Student: The target is a carboxypeptidase regulatory-like domain-containing protein from Chloroflexota, with this sequence: MAELDLRIRTASLGGFVSDAESELPIVGAKIDIVAGPEEFELKRRIKRQGVSEWEWKHRKERIDRTQSRKDGSYYFANLPPGQYHLRCVAQKREFHYEVAEAEGVIVSPIPEDIAPMTNFVLTPVKPE

The binder is a nanobody, and it starts as: EVQLVESGGGLVQAGGSLRLSCVASGISLRRSQLAWYRQPPGNERDWVATITVGETAYADSVKGRFTVSRDNAKNTLYLQMNSLEPEDTATYYCWDNNHAIWGQGTLVTVSS

A model of the two together, with the target as the first chain:
């Protein structure tokens, strides 16, 4: 509890992912940074140099991707301040969730601000 | 029970102004990261503006003309729209990042 609270409160960007119907946390949801400020885009371009598309897609440690934990929480650390566009996807064995996006997400340059969370509440899409 | 309700939309001539409101019930907007989006007719929903506790950000197309603000005592998010142009015609939605909910939208039509 205390460790999780500290990580969320000190992260550049974070929140929770939950199921819209059950309200339970979603484990292993993928949160991608689709776009960020120029400094972030430069960092991503550098990390991508000499990496095939297959290797990049399957790389476990990326500055632009994280996964939700057992309690549904996720975070990104060490992000440059600016505006971000996030995309959240999750899939289970028998169904998937509608893709959710959050645009205009602000990472503040002021470390003393209480960072608001960006939460995702995903709608399940179940087979007929 | 939990909802966001936009109001203040309408028909306005180019160059005019409107102020949109988004009132929350069942939740508190205090300390939330809040945003306005808009959906032009036949197009996708576009981000307009975001407000946090201490900062604001705007899409390039509205910067200098629109101002986002909040009144925590009234649990209300505002969008002041000045120097309106026909391309600002859209349904405007409020969004609460913390609670992951949308309003139902309010239509703004800007005539030339």

Where is the site?

Tutor: It includes the target's strand residues Gln83, Glu101, Ala102, Val105, Ile106, Phe120 and Val121, and its loop residues Glu103, Gly104, Ser108, Ile110, Asp113, Ile114 and Pro116 through Asn119. Numbering is sequential along each chain and follows no antibody scheme. The structures and outcomes are all predictions, with no measurements behind them. Each step is compared with the best design so far, the parent sequence. At first that is the starting nanobody, which cannot be placed reliably on the target.

Student: With Q33K + T56S, would the binder hold the target more firmly?

Tutor: No, less firmly, by prediction. The binder gains a positive charge in CDR1 and loses a methyl group in CDR2. Neither version has a dependable pose, so no contacts explain the decline.

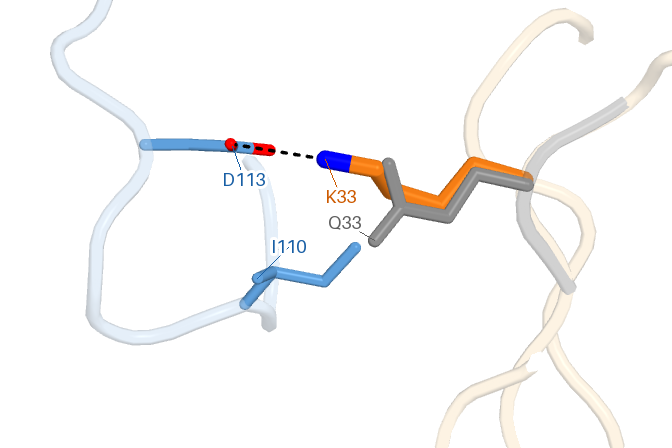
Q33K near target Ile110 and Asp113, with the old binder laid onto the new pose, the old side chain gray, the new one orange and target residues blue. Each close-up shows one of several predicted models, with close polar atoms joined by dashes; the text follows the consensus of the predictions, so the two can differ.

Student: Tighter or looser binding after Q33R + Y58N?

Tutor: Looser, in the model. A long, charged arginine enters CDR1 while CDR2 gives up an aromatic ring. The pose remains uncertain, and either replacement could be responsible.

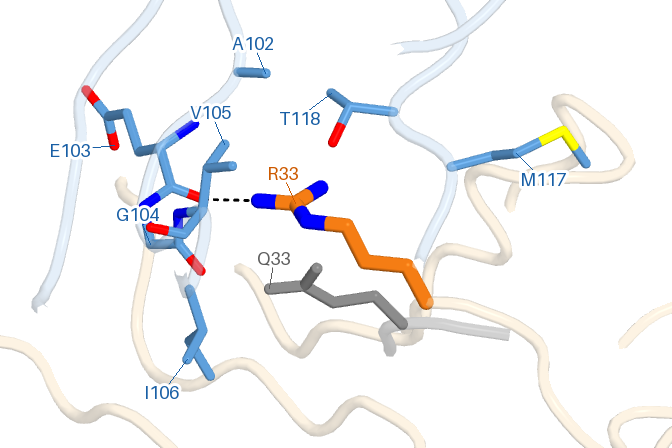
Q33R with target Ala102 through Ile106, Met117 and Thr118.

Student: Which direction does the affinity move with A57D?

Tutor: Predicted affinity moves downward. A small nonpolar side chain in CDR2 becomes an acid, which is generally costly to bury, but there is no trustworthy pose to show whether that matters here.

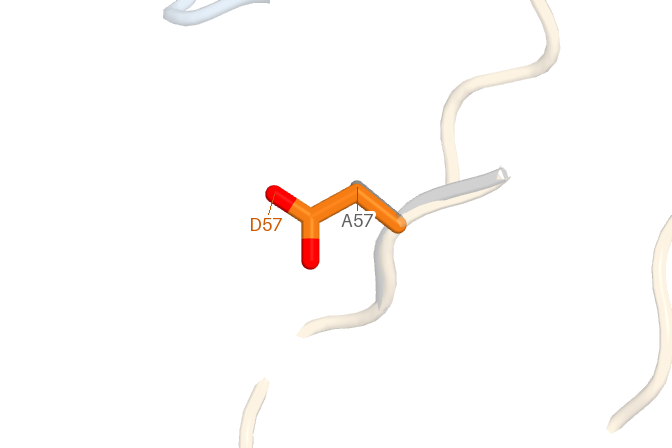
A57D, with the old binder laid onto the new pose and no target residue close enough to draw.

Student: How would you sort A100K: stronger binder, weaker binder or no change?

Tutor: A weaker binder, as computed. With lysine in CDR3 the nanobody still finds no definite position, so the cause is unclear. The starting design remains the parent sequence.

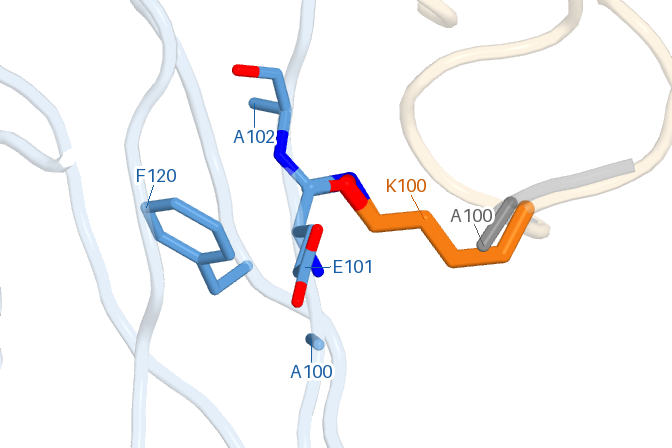
The binder's A100K near the target's Ala100, Glu101, Ala102 and Phe120, with the old binder laid onto the new pose.

Student: Would A100P be worth keeping for binding purposes?

Tutor: Yes, predicted binding improves greatly. There is now a credible pose, with the binder's Pro100 resting against target Asn119 and Val121. Proline offers a nonpolar ring and restricts the backbone, so it may hold CDR3 in a shape that fits, as alanine and lysine might not. A100P joins the parent sequence.

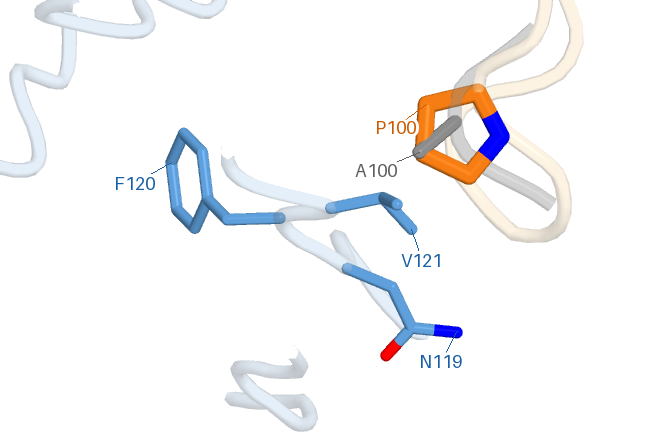
A100P with target Asn119, Phe120 and Val121.

Student: Would E55I give a firmer hold?

Tutor: No, the modelled hold is less firm. In CDR2, Glu55 lies against target Ile106 and Ser108. Isoleucine keeps both contacts and adds target Pro109, so the contacts alone don't explain the loss. Perhaps this position prefers a flexible side chain with a polar tip to a branched hydrocarbon.

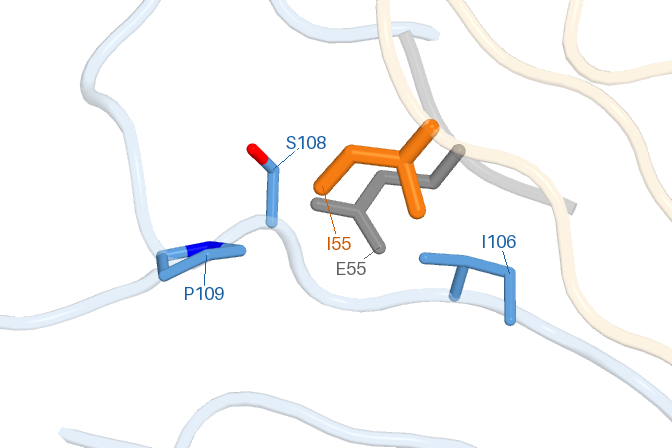
E55I with target Ile106, Ser108 and Pro109.

Student: Is binding tighter or looser with T50E + T52V?

Tutor: Much looser, the prediction says. In the parent sequence, both CDR2 threonines touch target Ile106, and Thr50 also sits against target Gly104 and hydrogen-bonds to its backbone. The variant has no reliable pose. I suspect the longer, charged glutamate cannot make that close fit, though the valine may share the blame.

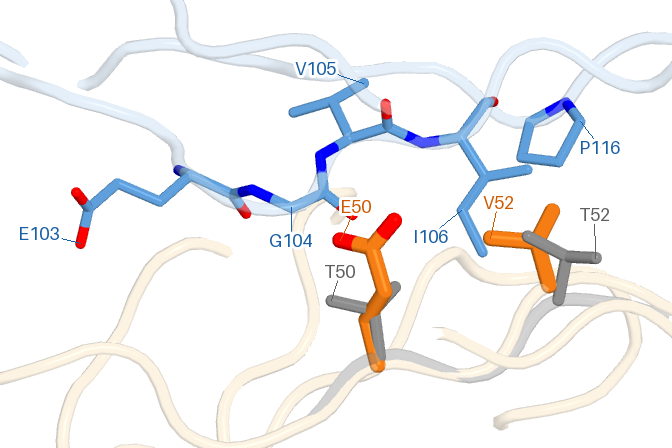
T50E + T52V laid onto the earlier design's pose, with target Glu103 through Ile106 and Pro116.

Student: Where does the affinity go with R31I + N97T?

Tutor: Downward, as modelled. Arg31 in CDR1 grazes target Ile114 and Pro116, while isoleucine grazes only Pro116. In CDR3, Thr97 preserves Asn97's contact with target Thr118 and its backbone-to-backbone hydrogen bond with target Asn119, and adds a bond to the backbone of target Met117. An extra hydrogen bond is thus no guarantee of a gain, and the contacts don't reveal which replacement hurts.

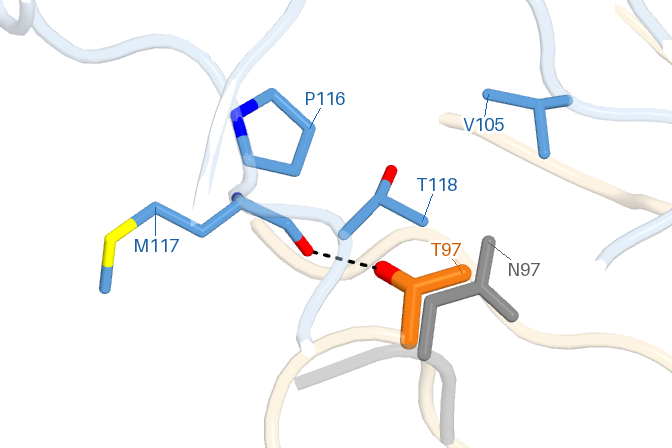
N97T with target Val105, Pro116, Met117 and Thr118.

Student: Stronger, weaker or unchanged for Q33Y + A57N?

Tutor: Far weaker, by prediction. The binder's Gln33 lies against target Val105, Ile106 and Pro116 and hydrogen-bonds to the Ile106 backbone, while its Ala57 nestles against target Gln83 and Ile106. With both replaced, the pose becomes uncertain. Each new side chain is larger, so crowding around Ile106 is plausible from either.

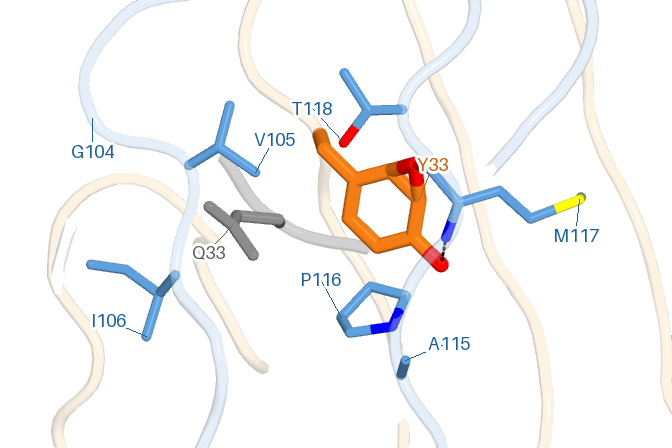
Q33Y with target Gly104 through Ile106 and Ala115 through Thr118.

Student: Is Q33N, on its own, worth adopting?

Tutor: No, computed binding declines sharply, and the nanobody no longer settles into a clear position. Asparagine keeps glutamine's amide but is one methylene shorter. That suggests the binder needs Gln33's reach to hydrogen-bond to the backbone of target Ile106 while lying against the surface around it.

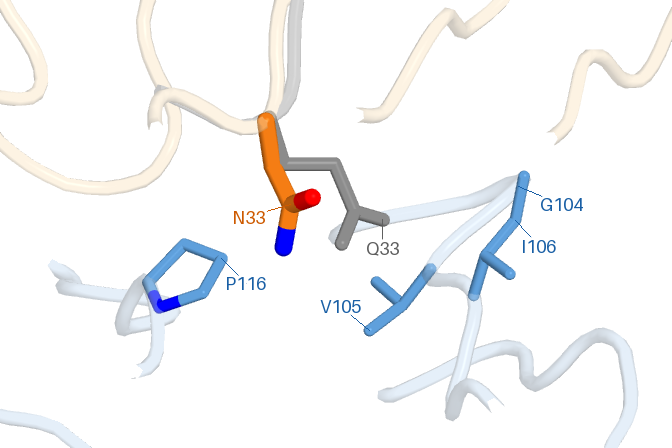
Q33N with target Gly104, Val105, Ile106 and Pro116.

Student: Would the binder hold on more firmly with R31E + Y58F?

Tutor: No, it is expected to hold about as firmly as before. The binder's Glu31 loses arginine's faint contact with target Ile114 but still brushes Pro116, and its Phe58 skims target Gln83 as tyrosine does. Reversing a charge and removing a hydroxyl have little combined effect, probably because both positions are peripheral. The parent sequence stays as it is.

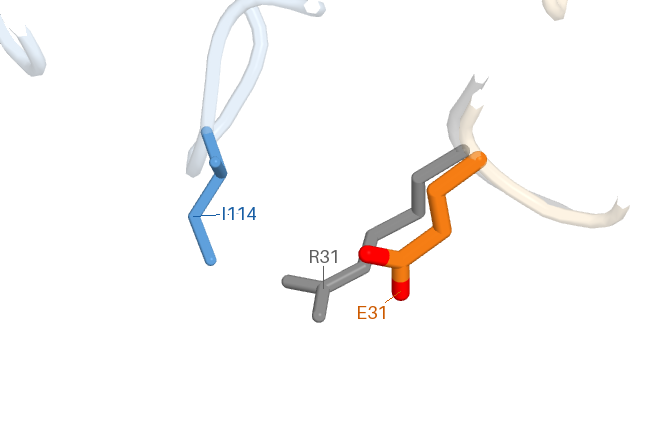
R31E with target Ile114.

Student: Tighter or looser after R31F + N97L?

Tutor: Looser, in the prediction. The binder's Phe31 makes no lasting contact, while its Leu97 meets target Thr118 and keeps the backbone bond to target Asn119, just like asparagine. That bond needs no particular side chain, so leucine may add bulk without benefit, although its effect can't be separated from phenylalanine's.

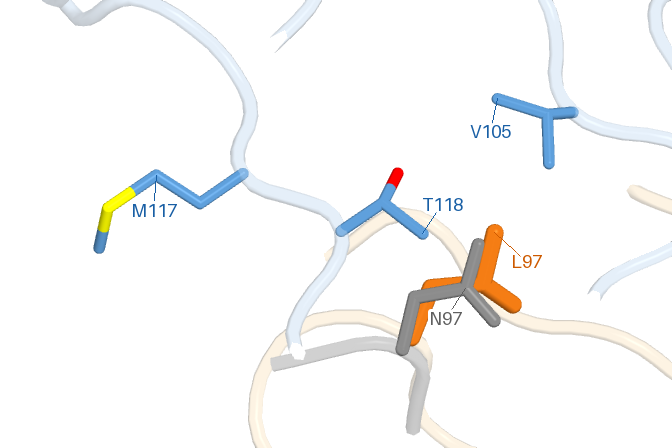
N97L with target Val105, Met117 and Thr118.

Student: Which way does N98T move the affinity?

Tutor: Nowhere much, as computed. In CDR3, Asn98 hydrogen-bonds to target Asn119 through both its backbone and its side chain. Threonine keeps the backbone bond, loses the other, and bonds to the backbone of target Met117 through its own backbone and hydroxyl. It looks like an even trade, and it is not carried forward.

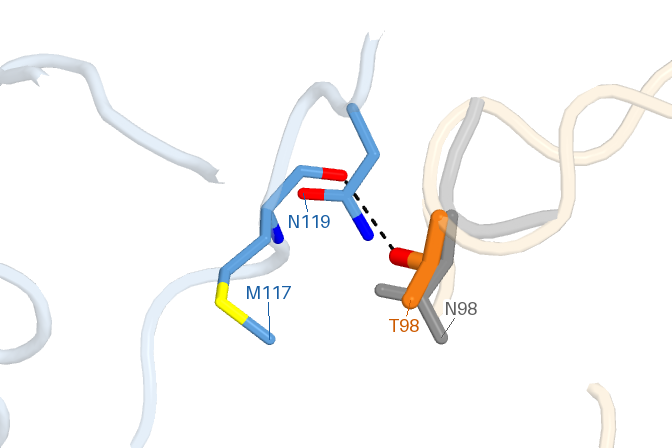
N98T with target Met117 and Asn119.

Student: Which bin does A57M belong in: stronger, weaker or no change?

Tutor: A much weaker binder, in the model. Alanine's methyl group fits against target Gln83 and Ile106, whereas methionine leaves no convincing pose. Since methionine is also nonpolar, size is the likely problem. That agrees with the losses in the variants carrying aspartate or asparagine there.

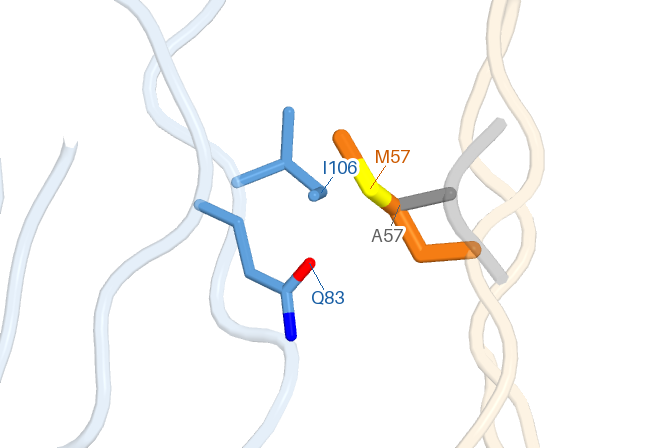
A57M with target Gln83 and Ile106.

Student: Would S32Y be worth keeping?

Tutor: No, predicted binding declines. Ser32 in CDR1 only just reaches target Pro116, and tyrosine makes no consistent contact with the target. The ring apparently finds no surface to cover, though losing so light a touch hardly explains the result.

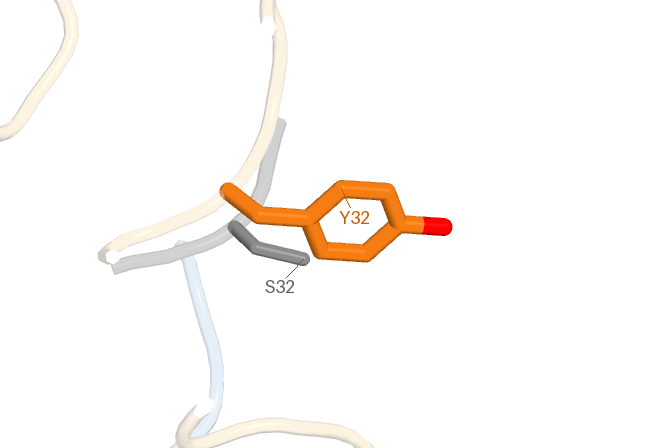
S32Y, with no target residue close enough to draw.

Student: With T52L + E55K, would the hold be firmer?

Tutor: Yes, it is predicted to be firmer. The binder's Thr52 touches only target Ile106, while Leu52 spans Ile106 and Pro116, a nonpolar patch that suits leucine. Its Lys55 keeps glutamate's contact with Ile106 but loses target Ser108. In CDR3, Asn98 gives up its side-chain bond to target Asn119, and instead leans on target Met117 and bonds to its backbone. Leucine's wider coverage is an appealing explanation, but neither replacement is tested alone. Both join Pro100 in the parent sequence.

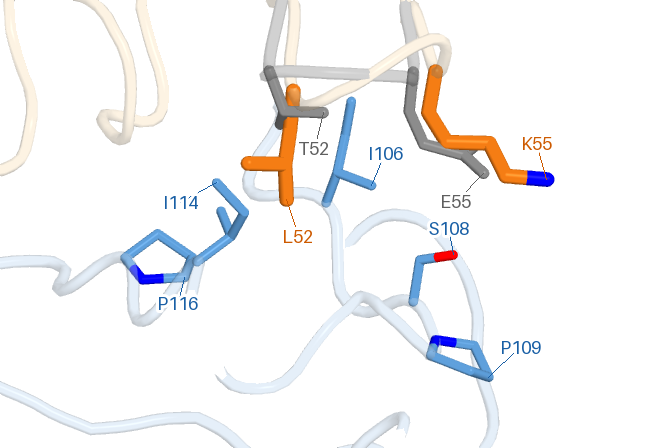
T52L + E55K with target Ile106, Ser108, Pro109, Ile114 and Pro116.

Student: Does L52F make binding tighter or looser?

Tutor: Looser, as modelled. Phenylalanine retains leucine's contacts with target Ile106 and Pro116 and reaches Ile110 too, so no lost contact accounts for it. A flat, rigid ring may fit this patch less comfortably than leucine does.

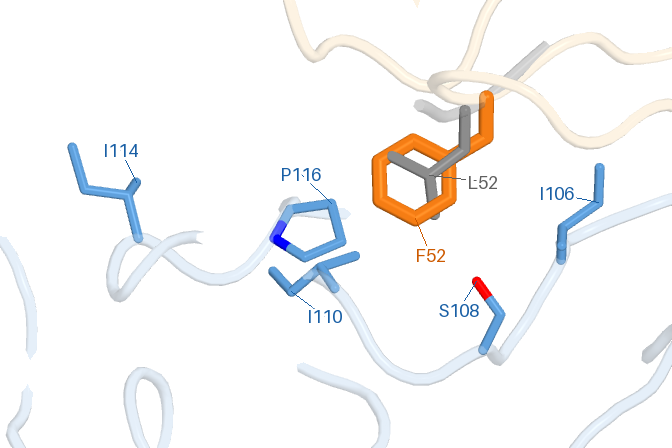
L52F with target Ile106, Ser108, Ile110, Ile114 and Pro116.

Student: In which direction does I51Y take the affinity?

Tutor: Steeply downward, by prediction. Ile51 in CDR2 has only glancing contact with target Ile106, yet with tyrosine the nanobody cannot be placed with confidence. This residue usually points into a nanobody's own fold, so a large ring might distort CDR2 and displace its neighbours Thr50 and Leu52.

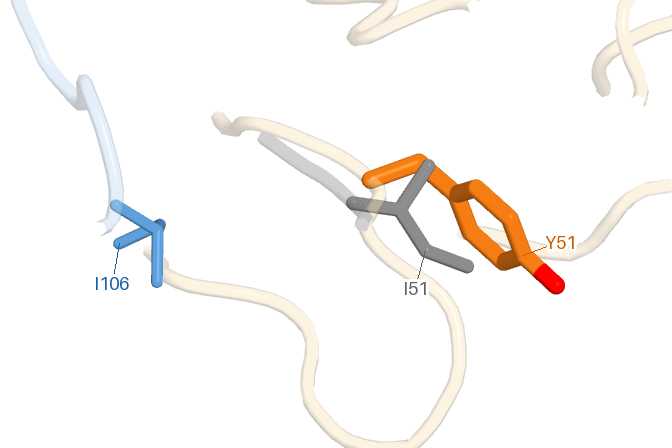
I51Y with target Ile106.

Student: And N97G: stronger binder, weaker binder or no change?

Tutor: A far stronger binder, as computed. Glycine gives up asparagine's contact with target Thr118 but keeps the backbone-to-backbone bond with target Asn119. Meanwhile, the binder's Trp95 comes to rest on Thr118, and its Ile101 on target Val121. Removing the side chain may let CDR3 settle closer, or permit a backbone shape that other residues resist. Either reading fits the poorer results of the threonine and leucine variants. N97G enters the parent sequence.

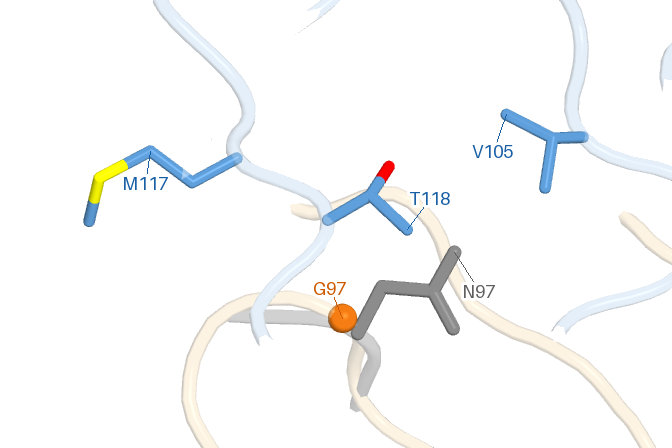
N97G with target Val105, Met117 and Thr118.

Student: Which design comes out best overall?

Tutor: The one carrying T52L + E55K + N97G + A100P. It is predicted to bind far better than the start, with a confidently modelled interface. Its sequence is: EVQLVESGGGLVQAGGSLRLSCVASGISLRRSQLAWYRQPPGNERDWVATILVGKTAYADSVKGRFTVSRDNAKNTLYLQMNSLEPEDTATYYCWDGNHPIWGQGTLVTVSS

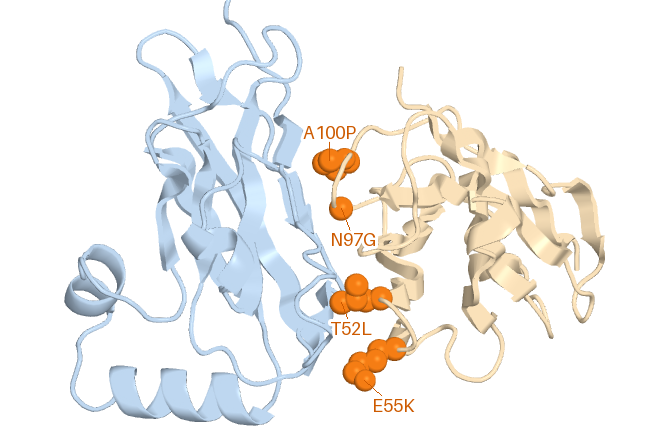
The whole final complex, with the target pale blue, the binder pale orange and the side chains that differ from the start as orange spheres.

Student: What does this target want from a binder?

Tutor: The predictions favor a close fit around target Ile106, which the binder's Gln33, Thr50, Leu52, Lys55 and Ala57 all touch. Position 33 seems to need glutamine's reach to the Ile106 backbone, and position 57 a very small side chain. Thr50 offers a short polar group to the backbone of target Gly104. Leu52 and Lys55 are favored as a pair: in the final complex the aliphatic leucine also covers target Ile110 and Pro116, and the flexible lysine meets target Ser108. In the binder's framework, Tyr37 bonds to the backbone of target Glu103 and Trp47 lies on target Glu103 and Gly104, though no step tests them.

Along target Met117 to Val121, the predictions favor a CDR3 with glycine at 97 and proline at 100. The binder's Gly97 and Asn98 supply hydrogen bonds, with threonine tolerated at 98, while its Trp95, Pro100 and Ile101 supply nonpolar packing.

They argue against shortening the binder's Gln33, enlarging Ala57, putting isoleucine at 55 or lysine at 100, and placing aromatic rings at 32, 51 or 52. Glutamate at 50 is suspect too. Reaching more target residues does not by itself improve predicted binding here, and side-chain fit and loop shape appear to matter more.